Substitutions in a minibinder against a ProQ/FinO domain-containing protein

The target was a ProQ/FinO domain-containing protein from the Rhizobium/Agrobacterium group.

Target sequence: MTENSTTETSKPWRLSKGPITANAYDLKKAEAINALLGSPAGILPTSESDPILPFAIGLFETFKSRLRDDATPTQLRRATAIYTHAKNYLLACAQPDSMRHDIDGRPVAPVSEEDRLSSQLRFADILRSRKLLQTDASAQGDDAASRQPEPAAADAPQN

Starting binder sequence: NYFGIDLSGMSKEELRELMAQVARDYIFKNNPELQRQFDEQFQAMDDEGIIDQFMRLFNASDISEEDYDLFVEVLEAFWDAMEEEQ

Modelled complex:
Amino acid sequence: MTENSTTETSKPWRLSKGPITANAYDLKKAEAINALLGSPAGILPTSESDPILPFAIGLFETFKSRLRDDATPTQLRRATAIYTHAKNYLLACAQPDSMRHDIDGRPVAPVSEEDRLSSQLRFADILRSRKLLQTDASAQGDDAASRQPEPAAADAPQN
Amino acid sequence: NYFGIDLSGMSKEELRELMAQVARDYIFKNNPELQRQFDEQFQAMDDEGIIDQFMRLFNASDISEEDYDLFVEVLEAFWDAMEEEQ
């Protein structure tokens, strides 16, 4: 094992000082899953203090076995896809000691090194996209102002 | 019927273009260069690639709770259209 990979600063996934917790959008996504089930699943957050817990392999089949009679596996697949593509879900999976959990929220296995890397890359792609969108908003305002026929006259604000 | 039109009546190609327009209106906000790059990538993507790109942009942007529902509604309409063609 080389120290170079551990000293690389390319990873925006910081070691979390505690669990990755749900935001309002994560809760909305989690609620969409729970609404399809006969009873709420312990793995899913219900408040902003609750952790985002990576799903065990095969958890989809467990969710499916608990579907309400008026819910379909297609609805479940879509709701789980929306939840598991979220930034905080990927960040939870990306942690170096991340665990997969059963439907009750109990840890059952580590997230594989391959899946941790995949989650790190997908999280980084989201952050890169956010940075581009932030730069675009900044360029729309600041760049237009600084590109006036007299950009050097900005010595008063810049000098 | 989010846009005053019945999304379930739209073709897959129409919904694909609607997804692109939602990204242009809510994510790229009239940035011509980012819009051009997105349009080039969009033209080359298959249906599953577009879904992944849409979700990535969805998760990268600071969208309102109201706009969240729009994104989900359009995404689900496109999923329905894909399943109908299978």

Every structure, and every gain, loss or lack of change described here, was estimated by computation rather than measured.

Trial 1. The starting binder received Asn31Lys and Ser61Ala. Asn31, in a loop, had hydrogen-bonded to target Asp136, while Ser61, in helix 3, had grazed target Arg130 and Leu133. The calculation favored the pair, which became the baseline. Lys31 gave up the hydrogen bond but lay against target Leu133 and Asp136, and binder Leu34 also reached that leucine. Ala61 remained peripheral. Lysine's long hydrocarbon stem may have helped cover the nonpolar patch.

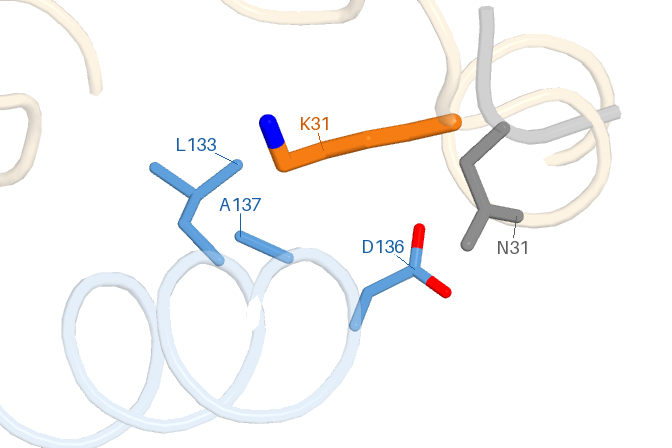
Asn31Lys beside target Leu133, Asp136 and Ala137, with the old side chain gray, the new one orange and target residues blue. Throughout, dashed lines are the polar contacts of just the one model drawn; a bond that most other predictions lack is treated as absent in the text.

Trial 2. Met55Lys and Asn59Arg altered helix 3. Met55 had rested against target His85; Asn59 had hydrogen-bonded to target Lys29 and the His85 backbone, and touched Ala86 and Ile126. The variant was far less likely to bind, by the model, and was discarded. No reliable bound arrangement emerged. Added positive charge near target Lys29 and Lys87 was a plausible cause.

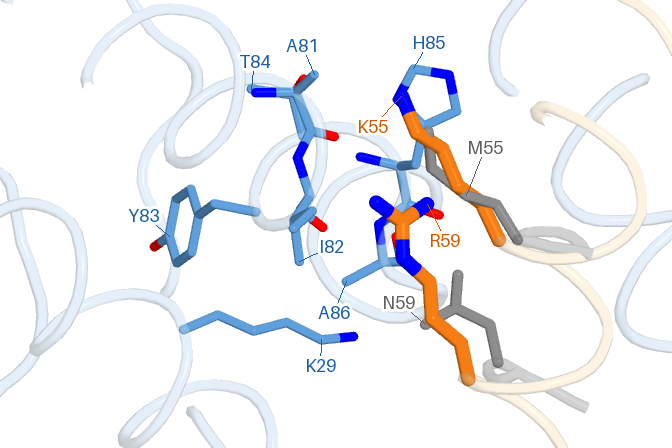
Asn59Arg and Met55Lys laid onto the earlier pose, near target Lys29, Ile82, His85 and Ala86.

Trial 3. Phe28Trp changed a loop residue touching target Leu133, and Trp79Ser changed a helix 4 residue spanning target Arg78, Ala81 and Ile82. The pair was predicted to be severely damaging, so the baseline stood. The binder could not be placed with confidence. Serine could hardly replace tryptophan's broad nonpolar face, although crowding at position 28 may also have contributed.

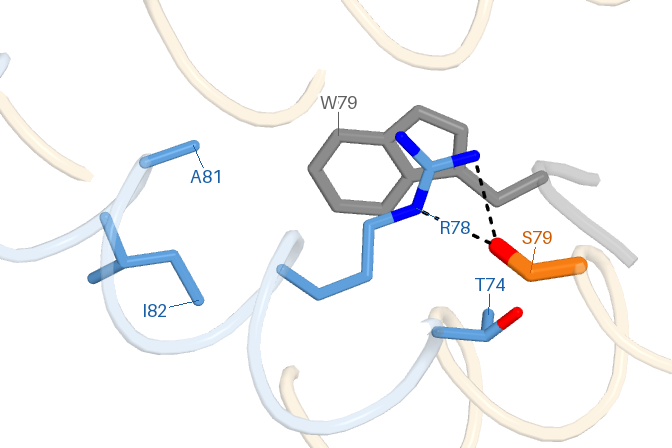
Trp79Ser with target Thr74, Arg78, Ala81 and Ile82.

Trial 4. Arg56Leu and Asn59Glu were made in helix 3, where Arg56 had touched target Asp125 and Ile126, and Asn59 had hydrogen-bonded to target Lys29 and the His85 backbone. Predicted affinity was higher, and both entered the baseline. Glu59 formed a salt bridge with target Lys29 and hydrogen-bonded to the Lys87 backbone, while its own backbone bonded to Arg130. Leu56 settled against target Arg122 and Asp125. Adding an acid and removing a base probably suited this positively charged neighborhood.

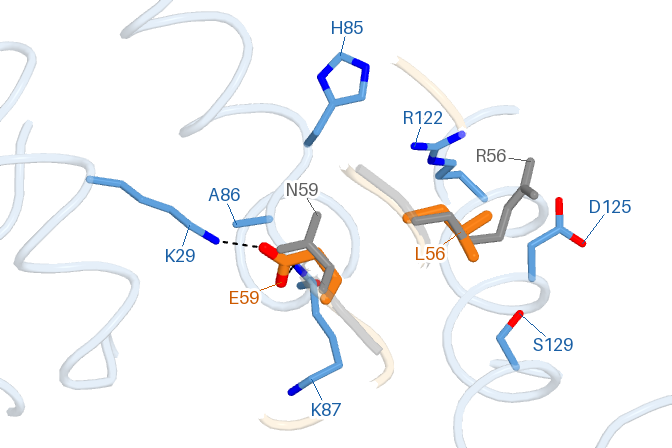
Asn59Glu and Arg56Leu among target Lys29, His85, Lys87, Arg122 and Asp125.

Trial 5. Leu34Met replaced a helix 2 residue touching target Leu132, Leu133 and Asp136, while Glu59Asp shortened the acid paired with target Lys29. The calculation disfavored the combination, and it was dropped. Asp59 preserved the salt bridge and hydrogen bonds, but Met34 lost target Asp136, and binder Glu65 left target Tyr25. The shorter acid may have required a less comfortable fit, though the methionine could equally have been responsible.

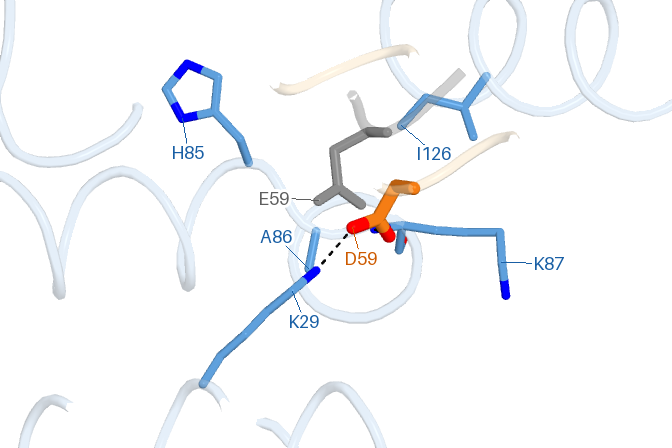
Glu59Asp with target Lys29, His85, Ala86, Lys87 and Ile126.

Trial 6. Glu59Ala was combined with Ile63Phe. Glu59 had linked target Lys29 and the Lys87 backbone; Ile63, in a loop, had bonded through its backbone to target Tyr25. These substitutions were predicted to impair binding and were not kept. Phe63 retained the backbone bond, but Ala59 touched only target Ile126, and the binder shifted. Losing the carboxylate's polar network was the likeliest explanation.

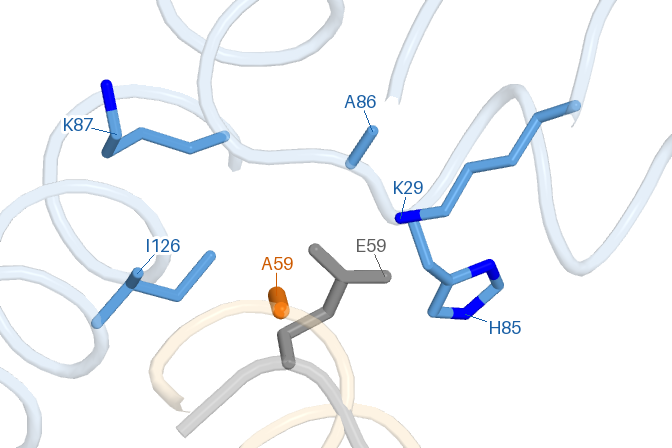
Glu59Ala with target Lys29, His85, Ala86, Lys87 and Ile126.

Trial 7. Glu65Ser and Tyr68Ala reduced side chains in helix 4. Glu65 had contacted target Tyr25, including through a backbone hydrogen bond, and Tyr68 had lain across target Tyr25, Lys28 and Lys29. Predicted affinity fell, leaving the baseline unchanged. Ser65 only brushed the target, and Ala68 made no lasting contact. An aromatic ring can cover both another ring and lysine stems, which a methyl group was probably too small to do.

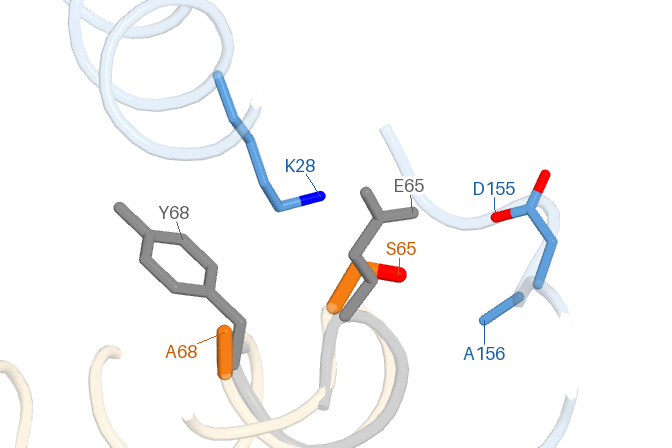
Glu65Ser and Tyr68Ala, with the old binder laid onto the new pose, near target Lys28, Asp155 and Ala156.

Trial 8. Ile63Gln and Tyr68Asp replaced the loop residue backbone-bonded to target Tyr25 and the ring covering target Tyr25, Lys28 and Lys29. The calculation strongly disfavored this variant, which was set aside. Gln63 lost the backbone bond, Asp68 touched only target Tyr25, and binder Glu65 lost its contact there. The new acid formed no salt bridge with the lysines, suggesting that complementary charge could not stand in for a well-placed ring.

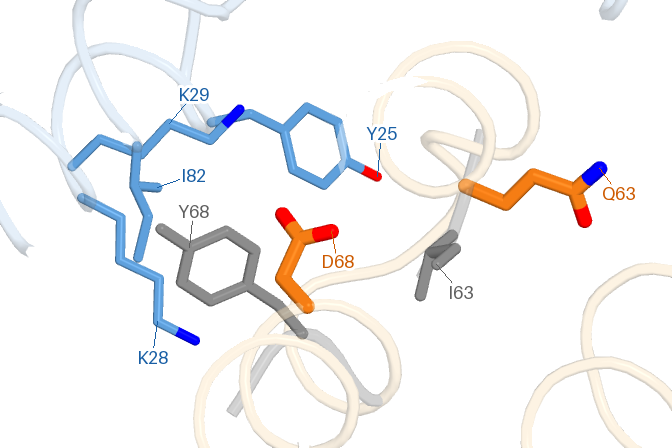
Tyr68Asp and Ile63Gln with target Tyr25, Lys28, Lys29 and Ile82.

Trial 9. Met55Leu and Glu76Gln came next. Met55 had rested against target Ile82 and His85, while Glu76, in helix 4, had only skimmed target Arg78 and Ile82. The pair was predicted to be advantageous and was adopted into the baseline. Leu55 kept the same partners, Gln76 lay against target Arg78, and binder Glu59 reached target His85, although Glu65 lost its backbone bond. Leucine's less flexible shape or glutamine's closer fit could have explained the gain.

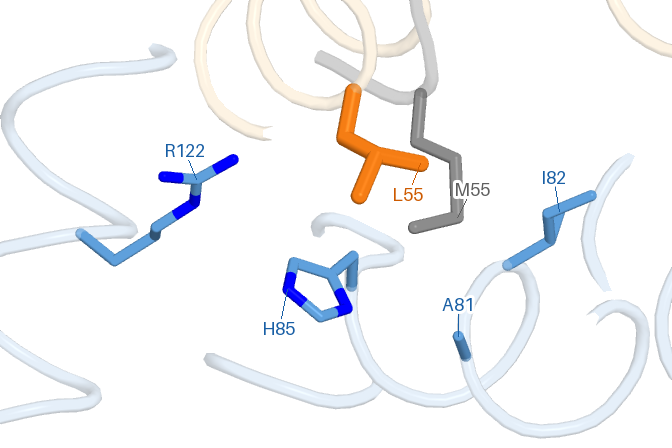
Met55Leu with target Ala81, Ile82, His85 and Arg122.

Trial 10. Leu34His and Glu83Met affected opposite ends of the interface. Leu34 had touched target Leu133 and Asp136, and Glu83, in helix 4, had formed salt bridges with target Arg77 and Arg78. Predicted affinity was much lower, and neither substitution was retained. His34 kept only target Leu133, Met83 had no persistent partner, and the binder moved. A polar ring on a nonpolar patch and the loss of charge pairing may both have mattered.

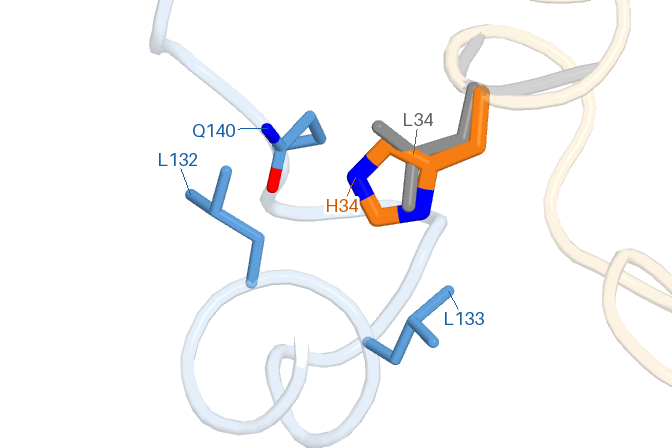
Leu34His, with the old binder laid onto the new pose, near target Leu132, Leu133 and Gln140.

Trial 11. Ile27Leu altered a helix 1 contact with target Leu133, and Gln76Arg replaced the amide lying against target Arg78. By the model, the resulting design was less likely to bind, so the baseline remained. Both new side chains made only glancing contact with those partners. Leucine's different branching may have loosened the fit, while Arg76 probably faced repulsion from the target's arginine.

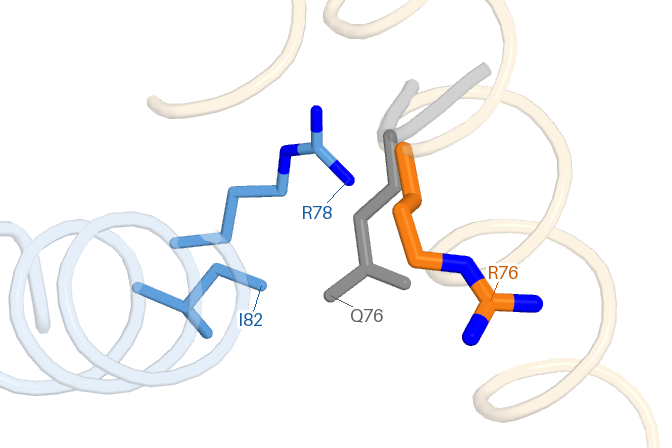
Gln76Arg with target Arg78 and Ile82.

Trial 12. Ala60Val and Asp62His lay in helix 3 and the following loop. Ala60 had sat against target Ser129 and Arg130, and Asp62 had formed a salt bridge with that arginine. The calculation disfavored the pair, and it was abandoned. Val60 additionally reached target Ile126 and Leu133, but His62 made no stable contact, and binder Leu56 lost target Arg122 and Asp125. The extra nonpolar contact apparently did not offset the missing salt bridge, and valine's bulk may itself have displaced the helix.

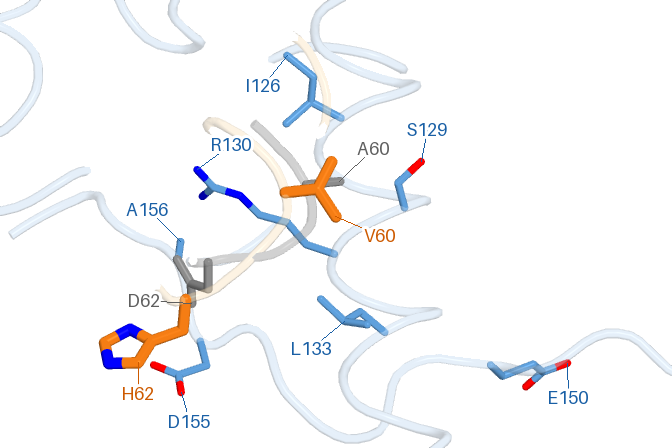
Ala60Val and Asp62His with target Ile126, Ser129, Arg130 and Leu133.

Trial 13. Asp67Ser and Trp79Leu both fell in helix 4. Asp67 had had no regular target partner, whereas Trp79 had covered target Arg78 and Ala81. The substitutions were predicted to impair binding greatly and were not carried forward. Ser67 stayed clear of the target, and Leu79 reached only Arg78. Together with trial 3, this suggested a need for tryptophan's large, flat ring, although position 79 was never changed alone.

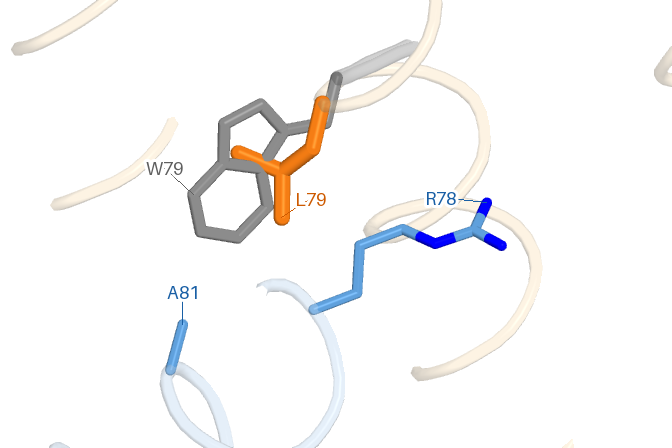
Trp79Leu with target Arg78 and Ala81.

Trial 14. Asp69Tyr and Glu83Thr replaced helix 4 acids that had formed salt bridges, Asp69 with target Lys28 and Glu83 with target Arg77 and Arg78. The pair was predicted to be tolerated, with little net change, and the baseline was kept. Tyr69 lay against target Lys28, and Thr83 hydrogen-bonded to target Arg78. These contacts may have compensated for the salt bridges. Unlike methionine in trial 10, threonine preserved a polar link.

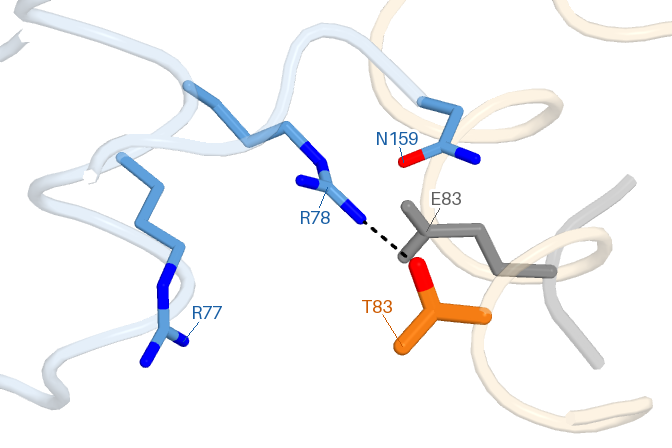
Glu83Thr with target Arg77, Arg78 and Asn159.

Trial 15. Asp52Phe and Asp62Asn removed other acids. Asp52, in helix 3, had held target Arg122 by a salt bridge and a backbone hydrogen bond; Asp62 had paired with target Arg130. Predicted affinity was lower, and the variant was discarded. Phe52 touched target His85 instead, Asn62 found no lasting partner, and binder Leu56 lost target Arg122 and Asp125. Asparagine's failure to keep the contact despite its similar shape suggested that position 62 depended on charge.

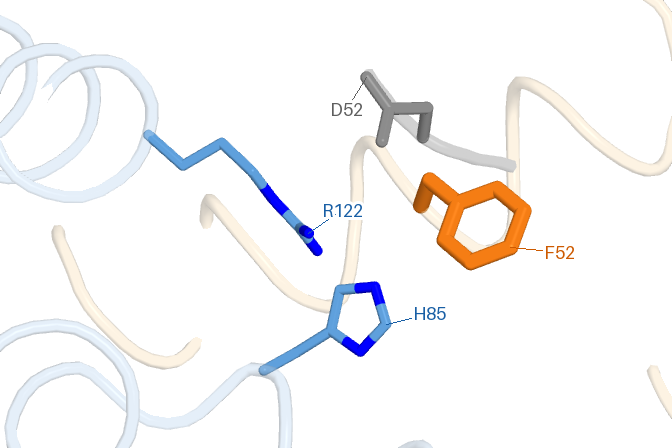
Asp52Phe with target His85 and Arg122.

Trial 16. Phe28Leu changed the loop ring resting on target Leu133, and Gln37Val changed a helix 2 residue without consistent target contact. The calculation disfavored them, and the baseline stood. Leu28 only grazed target Leu133, binder Leu34 lost target Leu133 and Asp136, and Val37 remained uninvolved. The smaller residue at 28 may have loosened the cluster, though valine could also have destabilized its helix.

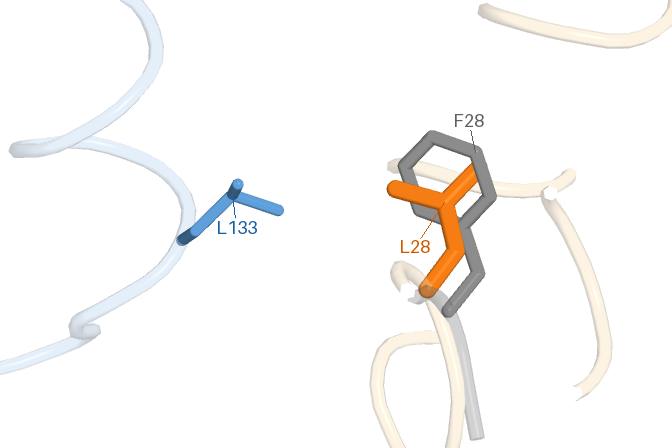
Phe28Leu beside target Leu133.

The best design came from trial 9 and carried Asn31Lys, Ser61Ala, Arg56Leu, Asn59Glu, Met55Leu and Glu76Gln. It was far more likely to bind than the starting design, by the model, and its interface was predicted with confidence.

Final binder sequence: NYFGIDLSGMSKEELRELMAQVARDYIFKNKPELQRQFDEQFQAMDDEGIIDQFLLLFEAADISEEDYDLFVEVLQAFWDAMEEEQ

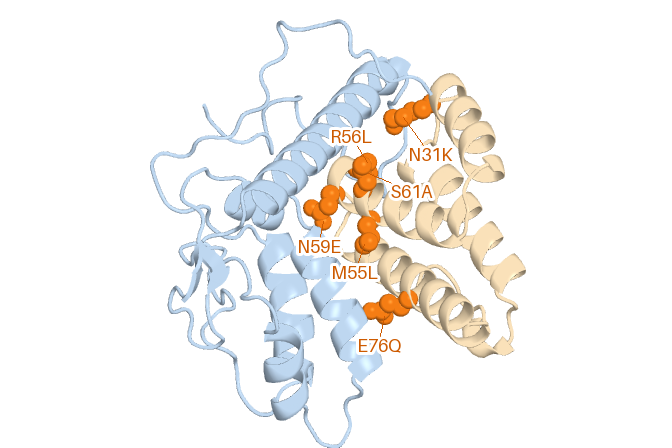
The final complex, with the target pale blue, the binder pale orange and side chains differing from the start as orange spheres.

Because substitutions came in pairs, individual preferences remained inferences. The predictions favored acids facing the target's basic residues: binder Glu59 at Lys29, Asp52 at Arg122 and Asp62 at Arg130. They also favored broad aromatic faces, with binder Tyr68 over target Tyr25, Lys28 and Lys29, and Trp79 over target Arg78 and Ala81. Binder Ile27, Phe28, Lys31 and Leu34 covered target Leu133, while leucines at 55 and 56, a small Ala60 and a neutral Gln76 completed the preferred surface. Binder positions 69 and 83 accepted uncharged residues that maintained contact.

The predictions argued against positive charge at binder positions 55, 59 and 76, shortening Glu59, neutralizing Asp52 or Asp62, shrinking Tyr68 or Trp79, and disturbing the nonpolar side chains around target Leu133.